The target is the putative HTH-type transcriptional regulator GBAA_1941/BAS1801.

Target sequence: MSDKTPIHDLLGRIKEHWPTADTAETDIVFMILRLQDLIRINTESVLDDFDLSHASFEVLVALRARPEPRQLTPTELYRSALLSSGGTTKILIQLESRGLIERIANPSDGRSKIVRLTDAGAALVETAMTDVMACDRSFFTNIEDPSGLSNLRATLFDALHDLER

Starting binder, a minibinder of 70 residues: QSSYFTPEQELEIHFNEKFLEFYDLLNVKDPNFSENMKELARNEFKDEEILQRFIDFIDDILKDVFFKLQ

Every structure here, and every rise, fall or lack of change in affinity, is calculated by computer, not measured.

What happens when two aromatic residues on the binder's first helix are replaced together, by F19I and Y23S? In the starting design, which serves as the first reference, Phe19 packs against the target's Thr89 and Ile93, and Tyr23 also rests on Ile93. The double mutant's predicted affinity is about the same, so the reference stays. The model finds no dependable placement for the mutant, so its new contacts can't be read, and nothing shows how the loss of two rings is offset. Because the mutations come together, neither can be judged alone.

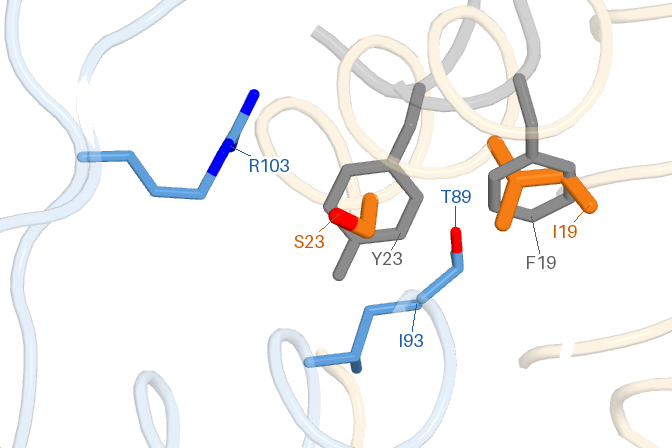
F19I and Y23S on the binder, near target residues Thr89, Ile93 and Arg103, with the old side chains in gray, the new ones in orange and the target's residues in blue. Only one of the repeated predictions is pictured each time, with dashes for its possible hydrogen bonds; a bond that most other predictions lack is treated as absent in the text.

Can a large aromatic ring stand in for a small acid further along the same helix? The mutation is D24W. In the reference, the binder's Asp24 forms salt bridges with the target's Arg103 and Lys113 and lies against Lys113. Predicted affinity is lower, and the reference is kept. The mutant has no reliable modelled pose, but a likely reason is charge: tryptophan is neutral and cannot pair with two basic residues.

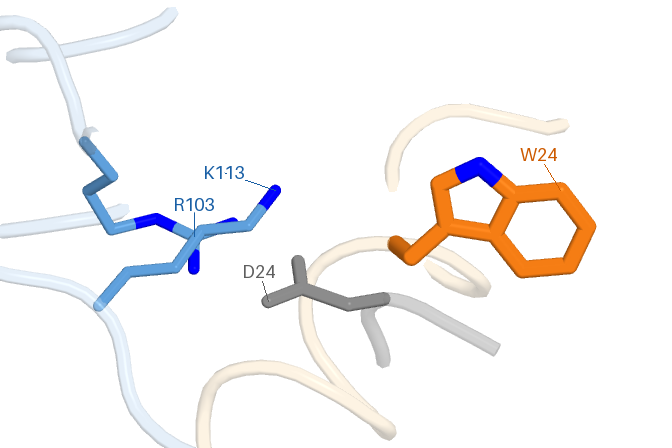
D24W, laid onto the earlier design's pose, beside target residues Arg103 and Lys113.

Does shortening an acid matter if it has no steady contact with the target? E21D tests this on helix 1, removing one methylene group while keeping the negative charge. Predicted affinity is lower, and the reference does not change. The contacts don't explain this: Glu21 has none that persist in the reference, and the mutant's pose is too uncertain to supply any.

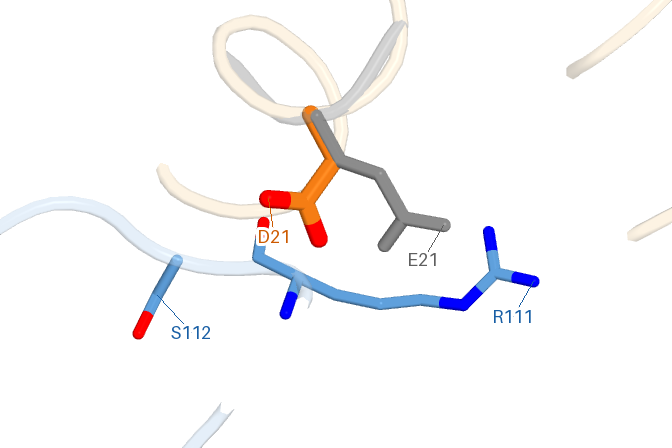
E21D, laid onto the earlier design's pose, near target residues Arg111 and Ser112.

What if a polar residue in the middle of the helix 1 contact surface becomes greasy? The mutation is N16L. Asn16 packs on the target's Ser85 and Thr89 and hydrogen-bonds to Thr89. Predicted affinity is much higher, and the mutant becomes the reference. Leu16 now packs on Pro74, Ser85 and Thr88. Elsewhere on the binder, Glu12 gains a hydrogen bond to Tyr78, and Val65 reaches Lys90 and Gln94. The likely reason is that an apolar side chain suits the surface around Pro74 better than an amide does, even at the cost of a hydrogen bond.

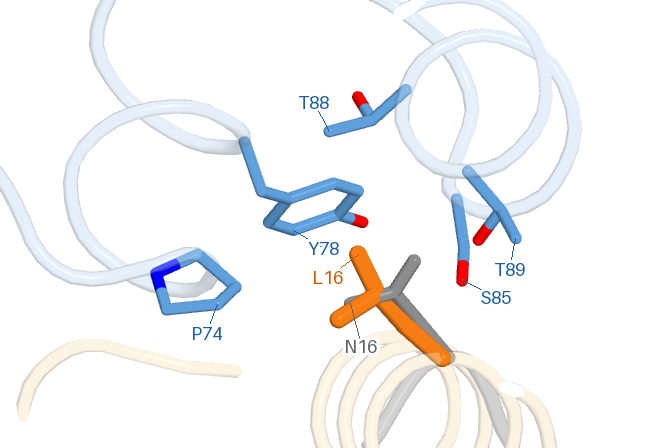
N16L among target residues Pro74, Tyr78, Ser85, Thr88 and Thr89.

Two positions along, does it matter which basic residue the binder carries? K18R keeps the positive charge but changes the shape of the group that bears it. Lys18 has no lasting contact with the target. Predicted affinity is higher, and the mutant is the new reference. Arg18 packs on the target's Arg111 and its side chain hydrogen-bonds to that residue's backbone, although the two like charges sit close together. Nearby, Glu17 now packs on Pro74 and hydrogen-bonds to Ser112, and Glu21 packs on Arg111, while Val65 loses Gln94. Arginine's larger group, with more ways to hydrogen-bond, probably helps it hold on here.

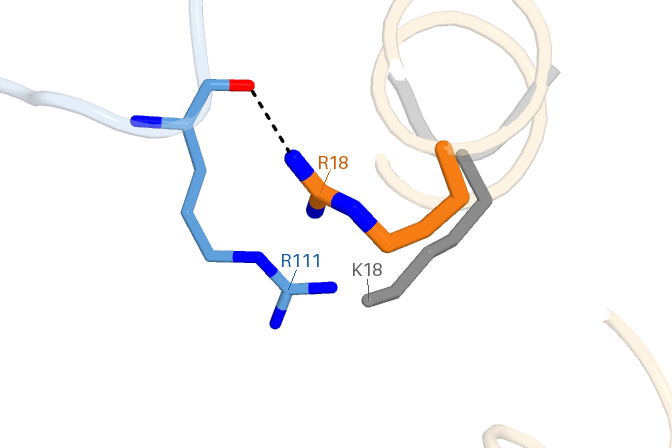
K18R beside target residue Arg111.

Now to helix 3: how does a smaller, partly polar side chain do in place of isoleucine? The mutation is I61T. Ile61 packs on the target's Gly86, Thr89 and Lys90. Predicted affinity is lower, so the reference stands. Thr61 still meets Thr89 and Lys90 but no longer Gly86, and Val65 loses its packing on Lys90. Threonine is smaller and less greasy than isoleucine, so it probably fills this spot less well.

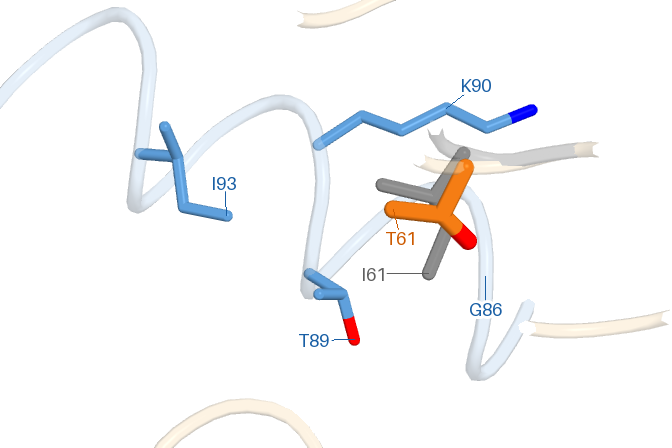
I61T near target residues Gly86, Thr89, Lys90 and Ile93.

What does reversing a charge do on helix 2? E44K replaces an acid with a base. In the reference, the binder's Glu44 forms a salt bridge with the target's Arg111. Predicted affinity is much lower, and the mutation is not kept. No trustworthy pose emerges for the mutant, but the plain inference is that lysine gives up an attraction to Arg111 and puts a like charge in its place.

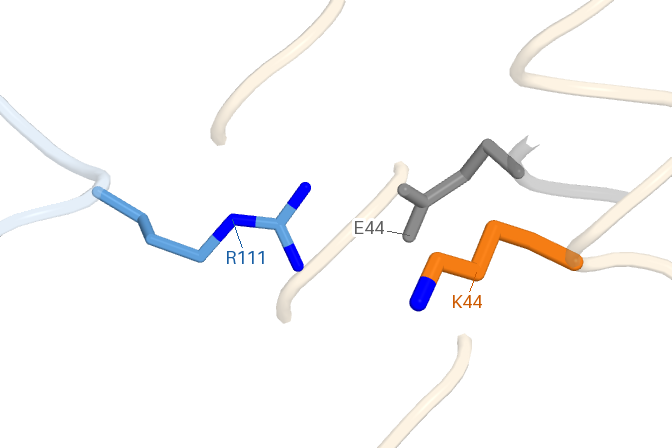
E44K, laid onto the earlier design's pose, near target residue Arg111.

And what does adding a negative charge do near the start of helix 1? The mutation is Q9E. Gln9 makes only slight contact with the target's Tyr78. Predicted affinity is essentially unchanged, and the reference remains. Glu9 touches Tyr78 just as lightly, so the new charge probably finds little to act on.

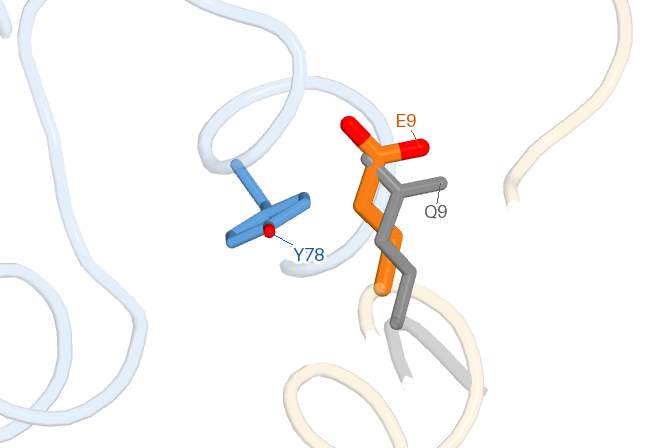
Q9E close to target residue Tyr78.

Does the loop before helix 1 need its serine side chain? S3G removes it. Ser3 only grazes the target's Arg79. Predicted affinity is level with the reference, which is retained. Gly3 now makes a hydrogen bond to Arg79 through its own backbone, and the binder's Leu20 picks up packing on Arg103. Neither gain brings a predicted benefit, and the contacts don't show why.

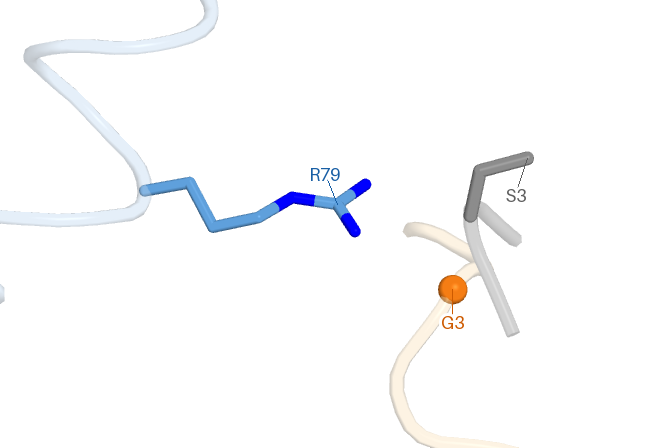
S3G near target residue Arg79.

Back at position 61, is the exact shape of the greasy side chain important? I61L keeps the size and the apolar character and moves only the branch. Ile61 packs on Gly86, Thr89 and Lys90 of the target. Predicted affinity barely differs, and the reference keeps its isoleucine. Leu61 packs on the same three residues, which probably accounts for the similar result, even though the neighbouring Asp60 loses its modelled salt bridge with Lys90.

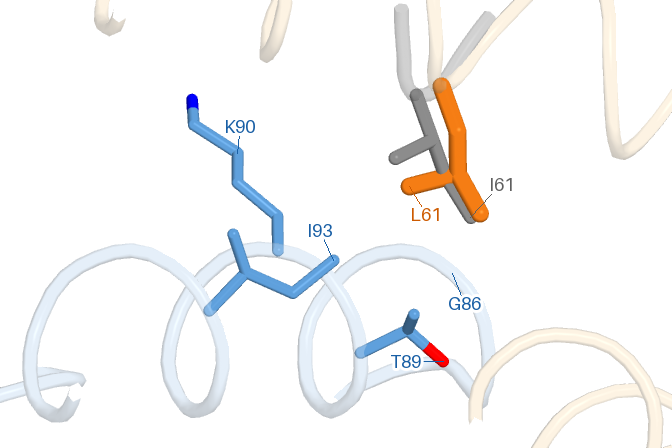
I61L near target residues Gly86, Thr89, Lys90 and Ile93.

What if position 16 becomes polar again, this time with a longer amide? The mutation is L16Q. In the current reference, Leu16 packs on the target's Pro74, Thr88 and Thr89. Predicted affinity is much lower, and leucine stays. The mutant's placement is too uncertain for its contacts to be read, but the loss of an apolar side chain beside Pro74 is a reasonable suspect.

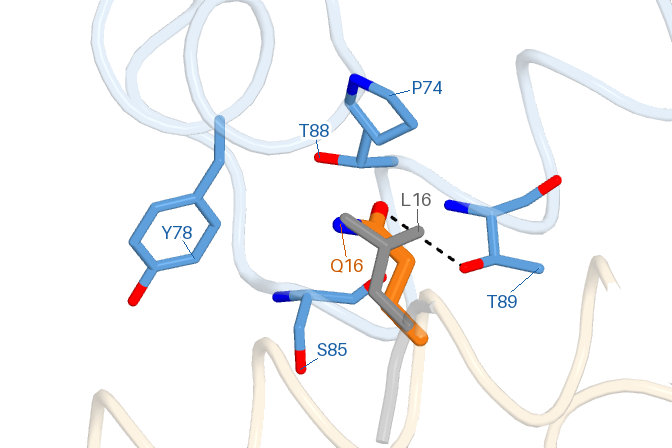
L16Q among target residues Pro74, Tyr78, Ser85, Thr88 and Thr89.

Could an acid at position 61 make use of the target's nearby Lys90? I61D tries it, giving up isoleucine's packing on Gly86, Thr89 and Lys90. Predicted affinity is much lower, and the mutation is dropped. Asp61 makes no steady contact with the target at all. Asp60 loses its salt bridge with Lys90, and Glu17 loses both Pro74 and Ser112 and comes near the like-charged Asp109. Leu62 does gain packing on Thr89 and Lys90. A small charged group is probably a poor substitute for a greasy one here, even with a lysine in the neighbourhood.

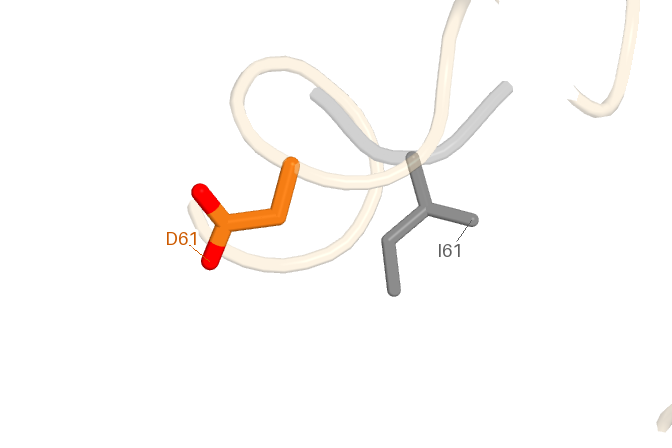
I61D, with the old binder laid onto the new pose and no target residue close enough to be drawn.

What follows when two charged residues on different helices become neutral together, through E17L on helix 1 and K68T on helix 3? Glu17 packs on the target's Pro74 and hydrogen-bonds to Ser112, whereas Lys68 has no steady contact. Predicted affinity is higher, and the double mutant becomes the reference. Leu17 keeps Pro74 but gives up the bond to Ser112. Thr68 packs on Gln94, as Val65 does once more, while Leu20 loses Thr89. The added packing on Gln94 may contribute, but the pair is tested only together, so the gain can't be assigned to either mutation.

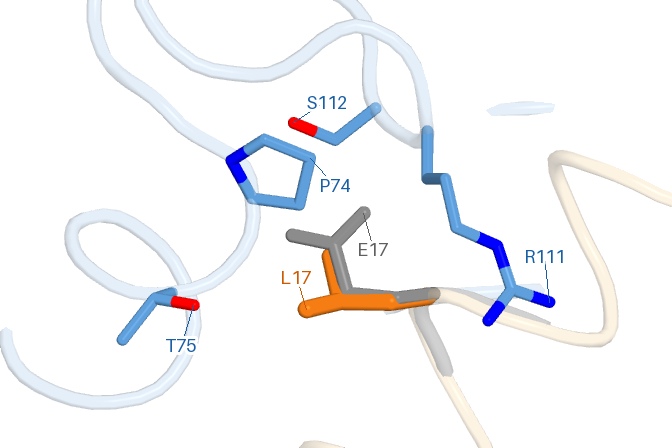
E17L near target residues Pro74, Thr75, Arg111 and Ser112.

In this new setting, how does glutamine at position 16 fare alongside a change on helix 3? The mutations are L16Q and K63S. Leu16 packs on Pro74, Thr88 and Thr89 of the target, and Lys63 touches nothing there consistently. Predicted affinity is lower, and the reference holds. Gln16 only brushes Ser85, Thr88 and Thr89, and Ser63 is as detached as Lys63. Phe5 loses Thr75, Glu12 loses its packing on Tyr78, and Leu20 trades Pro74 for Thr89, while Asp24 gains packing on Lys113. The weaker packing around position 16 is a likely cause, though this mutant alone can't separate the two mutations.

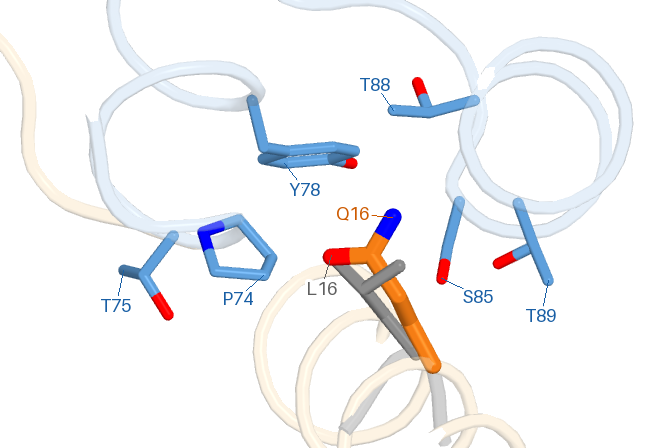
L16Q, from the mutant that also carries K63S, among target residues Pro74, Thr75, Tyr78, Ser85, Thr88 and Thr89.

And L16Q by itself, against the same reference? Leucine's contacts with Pro74, Thr88 and Thr89 are again at stake. Predicted affinity is lower here too, and Leu16 remains. Gln16 packs on Tyr78 and Thr89, and its side chain hydrogen-bonds to the backbone of Thr89. Leu20 gains Thr89 but loses Pro74, and Glu12 no longer packs on Tyr78. The new hydrogen bond apparently doesn't make up for the greasy contact lost at Pro74.

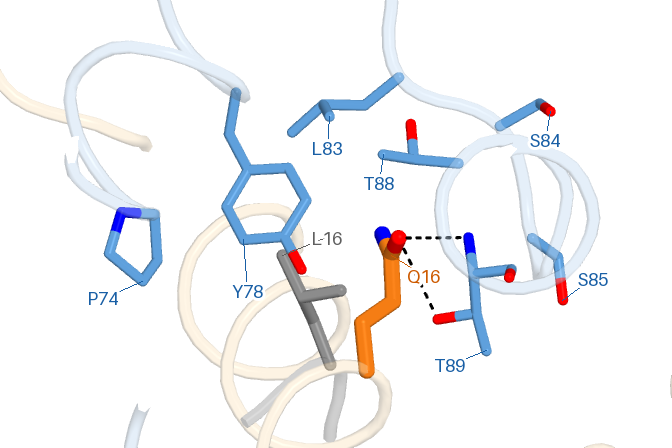
L16Q among target residues Pro74, Tyr78, Leu83, Ser84, Ser85, Thr88 and Thr89.

Is it enough at position 44 to have no charge at all? E44S removes the acid without adding a base. Glu44 forms a salt bridge with the target's Arg111. Predicted affinity is much lower, and glutamate stays. The mutant's pose is unreliable, but a short, neutral serine cannot form that salt bridge, which probably explains much of the drop.

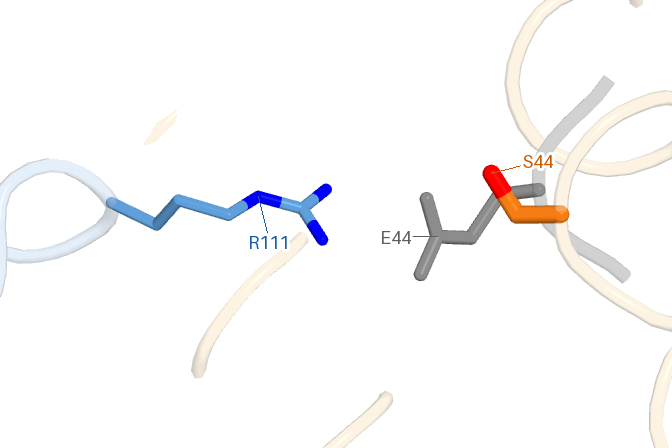
E44S, laid onto the earlier design's pose, near target residue Arg111.

The best design overall is therefore the reference carrying N16L, K18R, E17L and K68T. Its predicted affinity is much higher than the starting design's.

Final binder: QSSYFTPEQELEIHFLLRFLEFYDLLNVKDPNFSENMKELARNEFKDEEILQRFIDFIDDILKDVFFTLQ

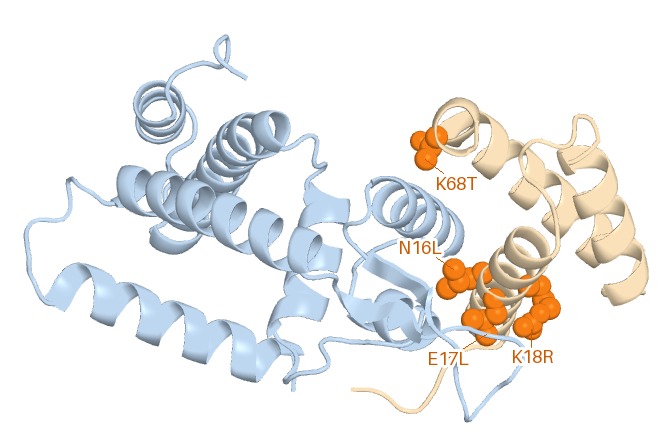
The whole final complex, with the target in pale blue, the binder in pale orange and the side chains that differ from the start as orange spheres.

What does this target want from a binder? The predictions favor a greasy centre with charges placed around it. On helix 1, position 16 calls for an apolar side chain against Pro74, Thr88 and Thr89: leucine is predicted to beat both asparagine and glutamine, even where the amide makes a hydrogen bond. On helix 3, position 61 needs a side chain that is both greasy and large enough to cover Gly86, Thr89 and Lys90. Isoleucine and leucine serve about equally, threonine falls short, and aspartate is much worse.

Around that centre, the target's basic residues favor acids. Glu44 pairs with Arg111, and both lysine and serine in its place are predicted to be costly. Asp24 pairs with Arg103 and Lys113, and tryptophan does not replace it. Glu21 is best left at its full length; in the final model it too pairs with Arg111, though that contact is absent from the starting design, where the shorter acid was tested. Position 18 is the exception, since arginine is favored over lysine there despite lying next to Arg111.

Other lessons are looser. Leucine at 17 with threonine at 68 is favored as a pair, with the credit unassigned. Positions 3 and 9, at the edge, tolerate the changes tried, as do 19 and 23 when changed together, for reasons the model doesn't reveal. The main things to avoid are polar or charged side chains in the greasy centre and the loss of acids that face the target's arginines and lysines.